The nanobody covered a largely polar surface on its target, a bacterial four helix bundle protein. The site spanned two helices and was rich in acidic side chains, with a few basic and nonpolar ones among them.

Target sequence: MMSHNFRKLHIWNDSLELVTDCYRMTESLPSDEKFGLVSQIRRAAVSVSSNIAEGANRSSDKDFVRFLYMSKGSISELITQMEITVRLGMIKANEIEPLNDMLDKLDKSIYKLIQKLKND

Starting nanobody: EVQLVESGGGLVQAGGSLRLSCAASGFTVSTNSMYWYRQAPGKEREWVAAIFIGGSTTYADSVKGRFTISRDNSKNTVYLQMNSLKPEDTAVYYCNVRLKLPGGPSESYWGQGTQVTVSS

Backbone model:
């Protein structure tokens, strides 16, 4: 058994903070985007956390790494969606910078864990 | 009524330090992400630092390693410790929060700002 207690993972806790901030930020988007960018951003944010937790409960480190790459994929999706909101004039670039830096830090932390799991 | 009151700005020599305070009222600091921004004359307002609900912090590249955001929940106050100050840090510094008040839209709230001037 190679499962991990995901509740103790810093990346899991950090990803929940990301979800909270994504939900707050998307409250600023136009109401026309309720089923567009709002839904897409919230789904991608939740997927980051969900994939970390699911991977941590897998029986092997190889499976855990696979799910961690899925979380990294969802981070890339969020970065793109944030850029879309800025280019469409819905959010100013300086208003999404804190969230983008949080995404970058989380992505790097996930990568570090992947490297640790691959080298062990 | 939501209010943010910055203080602690002033004139300081390059290499020096200042600690800014942001006293908040009308909402609870510990349950909201809080931000510092700054604006130099003739420039757009730029993000400086954030502290998220869970306590994680993030910083603009230009201030990483020199500035520290923190909060004191018992005083409902956010701080920005600024060390190794440079002339390019000269700006009006603003405290910021985005809140969704009951029955209303998500809105950004700003303090009046506090002037920081760094002499060479």
């Amino acid at each position: 058994m190679m499962s991990h207690n995901f509740r103790k993972l810093h990346i899991w806790n950090d990803s929940l903070e990301l979800v909270t901030d994504c939900y707050r930020m998307t409250e600023s988007l136009p109401s026309d985007e309720k089923f567009g960018l709002v839904s897409q951003i919230r789904r991608a944010a939740v997927s980051v956390s969900s994939n970390i937790a699911e991977g941590a409960n897998r029986s092997s480190d190889k499976d855990f790494v696979r799910f961690l790459y899925m979380s990294k994929g969802s981070i890339s999706e969020l970065i793109t969606q944030m850029e879309i909101t800025v280019r469409l004039g819905m959010i100013k670039a300086n208003e999404i910078e804190p969230l983008n830096d949080m995404l970058d830090k989380l992505d790097k932390s996930i990568y570090k864990l992947i490297q640790k799991l691959k080298n062990d | 009524e939501v209010q943010l009151v910055e203080s602690g700005g002033g004139l300081v020599q390059a290499g020096g330090s200042l600690r800014l305070s942001c006293a908040a009222s009308g909402f609870t600091v510990s349950t909201n992400s809080m931000y510092w921004y700054r604006q130099a004359p003739g420039k757009e307002r730029e993000w400086v630092a954030a502290i998220f609900i869970g306590g994680s912090t993030t910083y603009a590249d230009s201030v990483k390693g020199r500035f520290t955001i923190s909060r004191d929940n018992s005083k409902n106050t956010v701080y920005l410790q600024m060390n190794s100050l440079k002339p390019e840090d000269t700006a009006v510094y603003y405290c910021n929060v985005r809140l969704k008040l009951p029955g209303g839209p998500s809105e950004s709230y700003w303090g009046q700002g506090t002037q920081v001037t760094v002499s060479s």

All structures and binding outcomes described here were predicted by computation, and none came from an experiment. Residues are numbered sequentially along each chain, not by an antibody scheme.

One target helix presented Asp14, Glu17, Asp21, Arg24, Glu27 and Ser28 to the binder's three loops, CDR1, CDR2 and CDR3. The other presented Asn94, Glu95, Glu97, Pro98, Asp101, Met102 and Lys105, and met the binder's framework as well as its loops. Each variant was made from the best design so far and compared with it.

## Variant 1: positions 55 and 106

Serine in place of Gly55 and asparagine in place of Ser106 left predicted binding about the same. In CDR2, the backbone of Ser55 gained a hydrogen bond to target Glu17. In CDR3, Asn106 still lay against target Glu27 and added a hydrogen bond to Ser28. Losses elsewhere, including the bond from binder Thr58 to target Asp101, may have offset these gains. Neither mutation was kept.

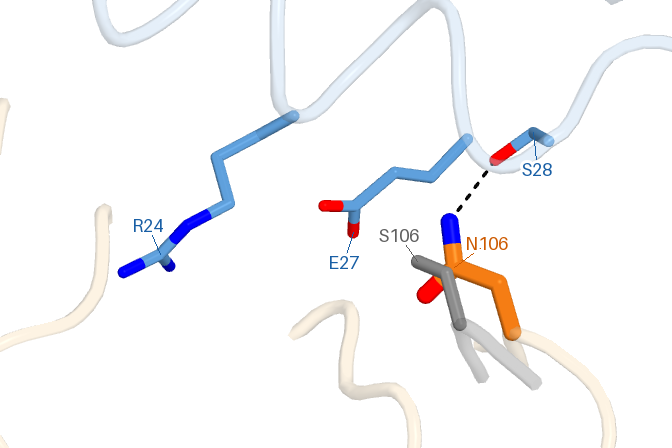
Asparagine (orange) in place of Ser106 (gray), with target Arg24, Glu27 and Ser28 in blue. Dashes in these pictures mark polar contacts in a single prediction; the description keeps to bonds found in a majority of the models.

## Variant 2: position 35

With histidine in place of Tyr35, the nanobody was predicted to bind worse. Either ring at this CDR1 position rested on target Pro98. The smaller, more polar histidine may have been a poorer partner for proline's nonpolar ring, and tyrosine stayed.

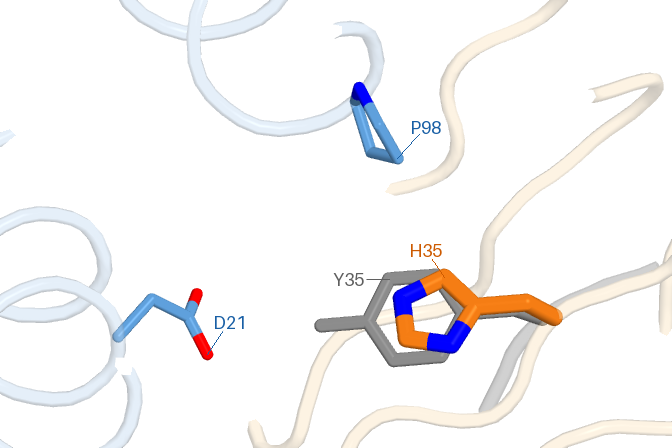
Histidine in place of Tyr35, with target Asp21 and Pro98.

## Variant 3: positions 53 and 59

Glutamine in place of Ile53 and isoleucine in place of Tyr59 raised predicted affinity. Both CDR2 positions remained peripheral: residue 53 went from grazing target Thr20 and Arg24 to grazing Glu17 and Thr20, while residue 59 hardly reached target Asp101. Binder Arg98 traded a hydrogen bond to target Ser28 for one from its backbone to Arg24. These contacts did not clearly explain the gain. Both mutations were carried forward.

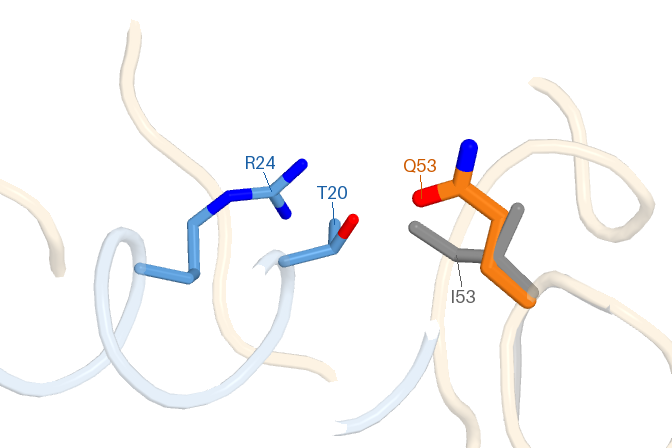
Glutamine in place of Ile53, with target Thr20 and Arg24.

## Variant 4: positions 33 and 100

A variant with asparagine in place of Ser33 and glycine in place of Lys100 was predicted to bind far more weakly and was dropped. Ser33 in CDR1 had hydrogen-bonded to target Asp21, and Lys100 in CDR3 had lain against target Glu27. The variant could not be placed reliably on the target, so its contacts were unknown, and neither mutation could be singled out.

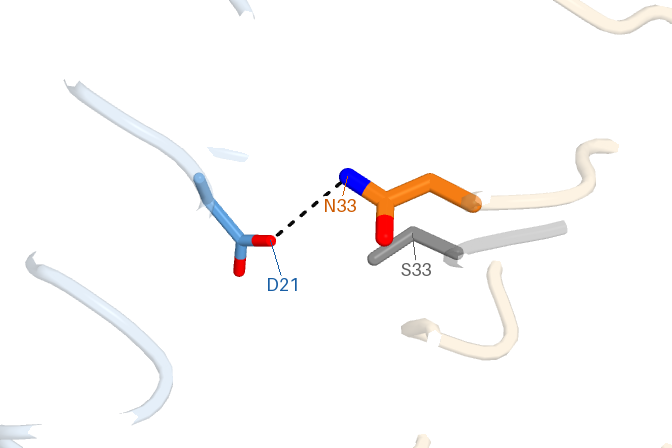
Asparagine in place of Ser33, with target Asp21.

## Variant 5: position 52

Tyrosine in place of Phe52 was predicted to be harmful. Both rings sat against target Glu17, Asp21 and Met102, although nearby binder Thr58 lost its packing on target Asp101. The added hydroxyl may have been awkward to accommodate between the helices, and phenylalanine was retained.

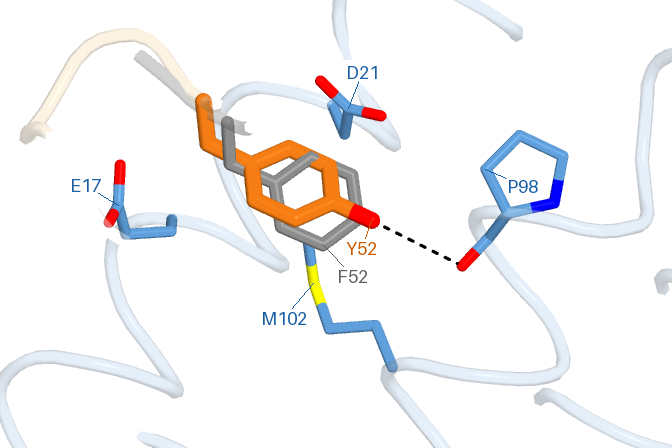
Tyrosine in place of Phe52, with target Glu17, Asp21, Pro98 and Met102.

## Variant 6: position 105

Arginine in place of Pro105 improved predicted binding. The CDR3 proline had only brushed target Glu27, whereas arginine hydrogen-bonded to the backbone of target Leu29, just past the helix end. Target Glu27 also gained a salt bridge with binder Lys100 and a backbone-to-backbone hydrogen bond with binder Ser106. Both arginine's reach and release from proline's rigid ring may have helped. The mutation was carried forward.

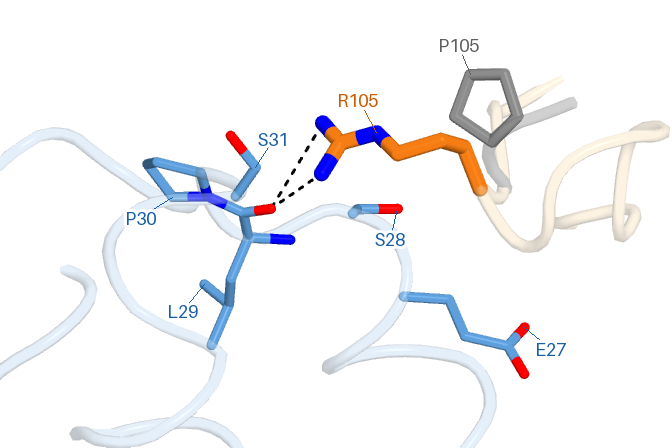
Arginine in place of Pro105, with target Glu27 through Ser31.

## Variant 7: positions 53, 59 and 106

With threonine in place of Gln53, arginine in place of Ile59 and threonine in place of Ser106, predicted affinity fell sharply. Positions 53 and 59 stayed marginal, but Thr106 lost serine's hydrogen bonds to target Glu27 and Ser28. Branching close to the backbone may have displaced CDR3, though the mutations were not tested separately. None was kept.

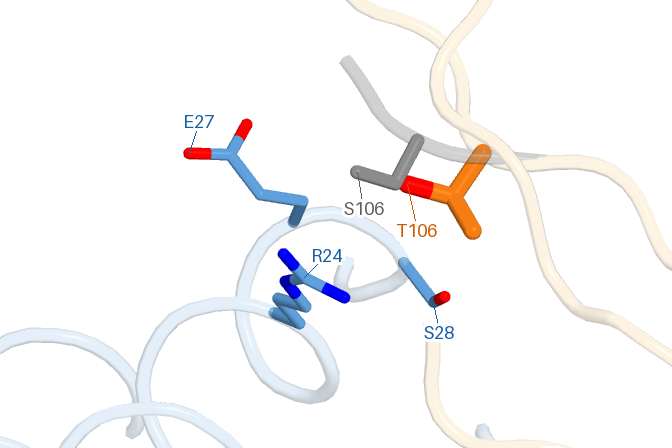
Threonine in place of Ser106, with target Arg24, Glu27 and Ser28.

## Variant 8: position 32

Aspartate in place of Asn32 greatly reduced predicted binding. The CDR1 residue's hydrogen bond to target Arg24 became a salt bridge, but the backbones of binder Gly54, Arg98 and Ser106 lost bonds to target Glu17, Arg24 and Ser28, respectively. On so acidic a surface, an extra negative charge may have cost more than the salt bridge returned. Asparagine stayed.

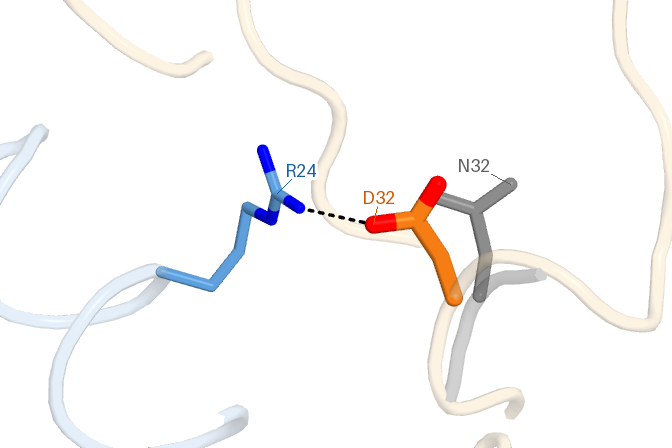
Aspartate in place of Asn32, with target Arg24.

## Variant 9: position 106

Alanine in place of Ser106 was predicted to be harmless, though no improvement. The hydroxyl's bond to target Glu27 disappeared, while the backbone bonds to Glu27 and Ser28 survived and alanine packed against both residues. This suggested that the hydroxyl was dispensable. The best design so far kept serine.

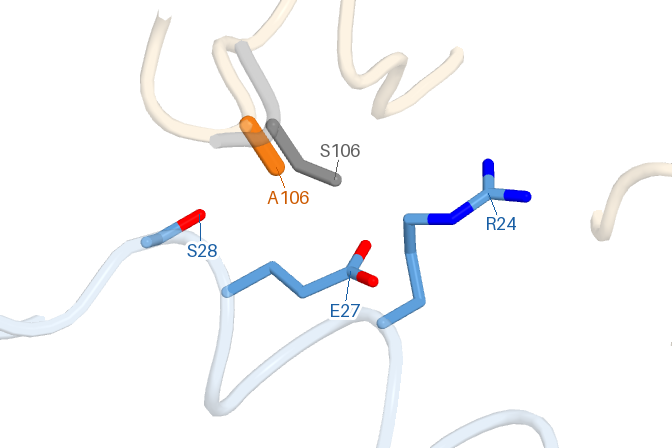
Alanine in place of Ser106, with target Arg24, Glu27 and Ser28.

## Variant 10: positions 31, 104 and 106

With isoleucine in place of Thr31, lysine in place of Gly104 and arginine in place of Ser106, the nanobody was predicted to bind more tightly. Arg106 kept serine's backbone bonds, formed a salt bridge with target Glu27 and lay along Arg24, Glu27 and Ser28. It also hydrogen-bonded to the backbone of target Arg24, despite their like charges.

In CDR1, Ile31 bonded through its backbone to target Arg24, which threonine had merely grazed, while binder Asn32 lost its bond to that residue. Binder Lys104 made no lasting contact. Arg106 had the richest new contacts, but the gain belonged to the three mutations together, and all were carried forward.

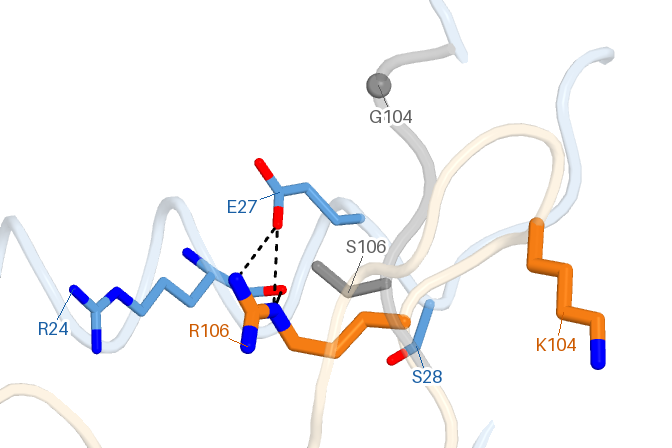
Arginine in place of Ser106 and lysine in place of Gly104, with target Arg24, Glu27 and Ser28.

## Variant 11: position 57

Lysine in place of Thr57 left predicted binding essentially unchanged and was not adopted. Both residues bonded to target Lys105 through the CDR2 backbone, which probably explained why the side chain mattered little.

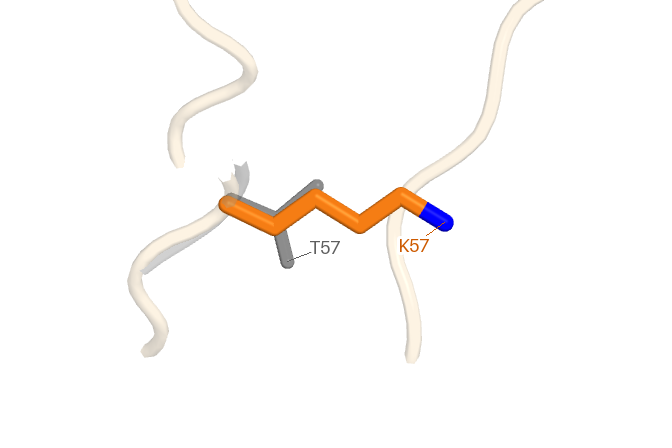
Lysine in place of Thr57, with no target residue near enough to be drawn.

## Variant 12: positions 55 and 106

Asparagine in place of Gly55 and aspartate in place of Arg106 were together predicted to be very harmful. Asn55 lost glycine's backbone bond to target Glu17, and Asp106 retained only packing against target Glu27. An acid beside that glutamate plausibly turned attraction into repulsion, although either mutation could have contributed. Both were discarded.

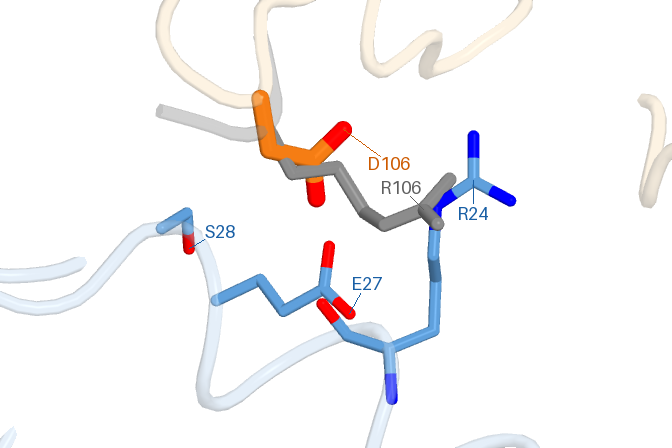
Aspartate in place of Arg106, with target Arg24, Glu27 and Ser28.

## Variant 13: positions 33, 98 and 106

With lysine in place of each of Ser33, Arg98 and Arg106, predicted affinity fell steeply, and the variant was set aside. The original residues had engaged target Asp21, Glu95 and the patch around Glu27, respectively, but no dependable binding arrangement emerged for their replacements. Positive charge alone was apparently not enough opposite these acids.

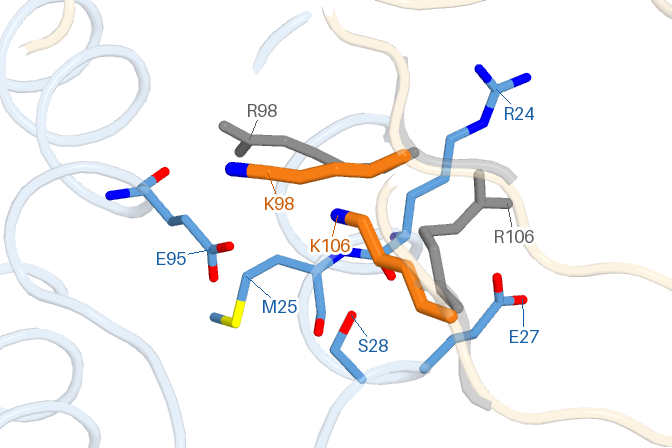
Lysines in place of Arg106 and Arg98, laid onto the earlier design's pose, with target Arg24, Met25, Glu27, Ser28 and Glu95.

## Variant 14: positions 55 and 106

A variant with leucine in place of Gly55 and serine in place of Arg106 was predicted to bind far worse. Leu55 lost the backbone bond to target Glu17. Ser106 still contacted target Arg24 and Glu27, but lacked the salt bridge and the backbone bonds to Glu27 and Ser28. Hydrogen bonds regained by binder Asn32, Tyr35 and Ser56 evidently did not compensate, and neither mutation was kept.

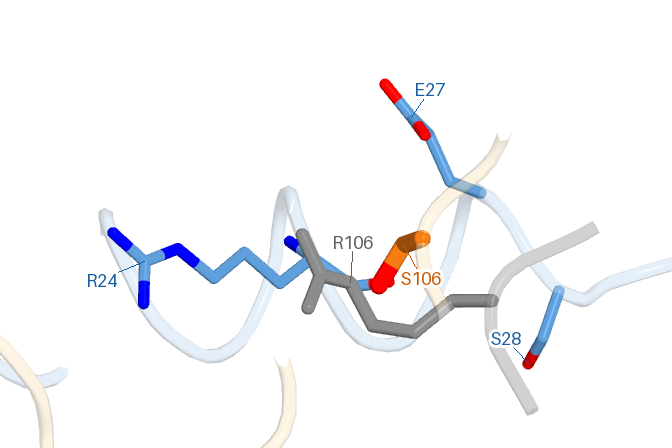
Serine in place of Arg106, with target Arg24, Glu27 and Ser28.

## Variant 15: positions 52, 57 and 106

Glycine in place of Phe52, valine in place of Thr57 and asparagine in place of Arg106 strongly reduced predicted binding. No trustworthy structure of the complex was obtained. Losing the ring that spanned target Glu17, Asp21, Pro98 and Met102 was one plausible cause, and losing the arginine at target Glu27 was another. The variant went no further.

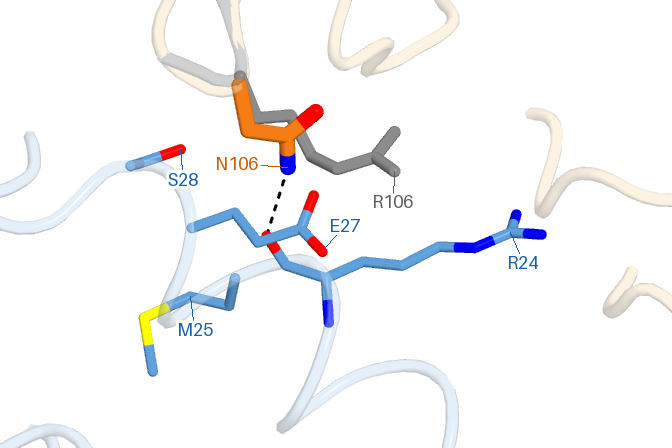
Asparagine in place of Arg106, with target Arg24, Met25, Glu27 and Ser28.

## Variant 16: positions 54 and 100

With lysine in place of Gly54 and asparagine in place of Lys100, the nanobody was predicted to bind much more weakly. Lys54 preserved the backbone bond to target Glu17, but the shorter Asn100 scarcely reached target Glu27, and binder Arg105 no longer packed against target Ser28. Looser CDR3 packing or strain from replacing the CDR2 glycine could have been responsible. Both mutations were dropped.

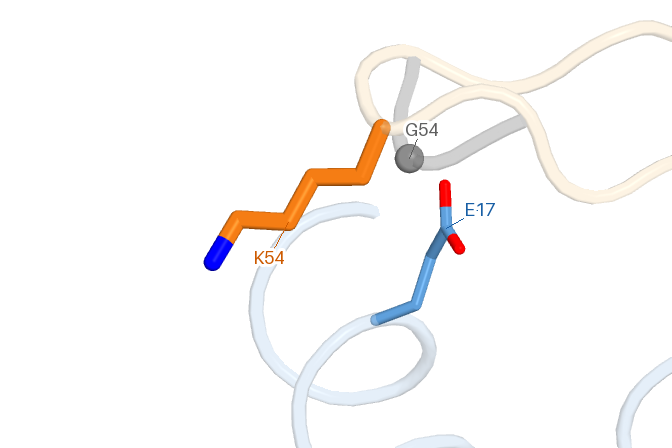
Lysine in place of Gly54, with target Glu17.

## Variant 17: position 106

Valine in place of Arg106 caused a large fall in predicted affinity. Valine still lay against target Arg24 and Glu27, but the salt bridge and all of arginine's hydrogen bonds were gone. This single mutation isolated the position's importance and suggested that packing by a short, branched side chain could not replace those polar contacts. Arginine stayed.

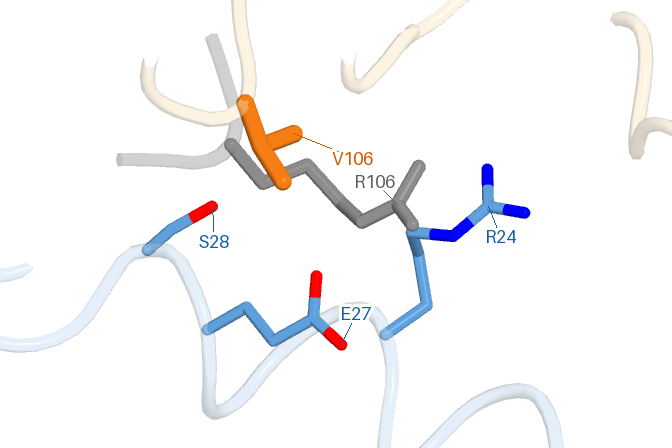
Valine in place of Arg106, with target Arg24, Glu27 and Ser28.

## The resulting design

Variant 10 was the best overall and was predicted to bind far better than the starting nanobody. It differed from the start in carrying Ile31, Gln53, Ile59, Lys104, Arg105 and Arg106, and its interface was modelled with confidence.

Final nanobody: EVQLVESGGGLVQAGGSLRLSCAASGFTVSINSMYWYRQAPGKEREWVAAIFQGGSTTIADSVKGRFTISRDNSKNTVYLQMNSLKPEDTAVYYCNVRLKLPGKRRESYWGQGTQVTVSS

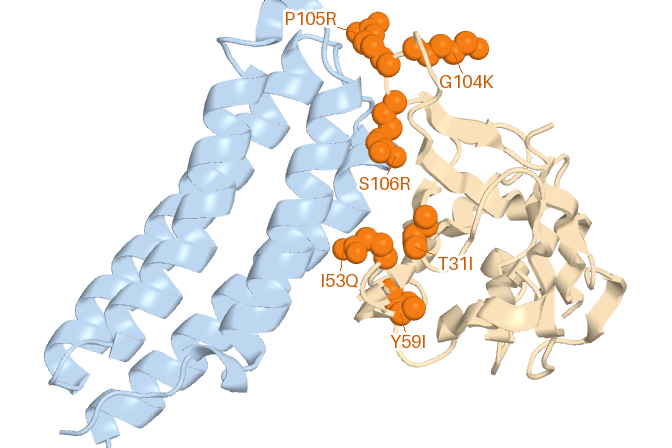
The final complex, with the target in pale blue, the binder in pale orange and the side chains that differ from the start as orange spheres.

The predictions favored arginine at binder positions 105 and 106, where long side chains could follow the end of the target helix, donate hydrogen bonds to its backbone and, from 106, pair with Glu27. Binder Lys100 and Arg98 accompanied them against target Glu27 and Glu95. Around target Pro98, Phe52 was preferred to tyrosine and Tyr35 to histidine, while framework Tyr37 and Trp47 supplied contacts that were never varied. Small binder residues met the other acids, Ser33 at target Asp21 and Gly54, Gly55 and Ser56 at Glu17, although none was tested alone.

The predictions argued against an acid at binder position 32 and valine at 106 and, less directly, against other replacements of Arg106, larger residues at 33 and shorter ones at 100. They favored aromatic packing between the helices and well-placed arginines at the helix end, with no assurance that a new salt bridge or more positive charge would help by itself.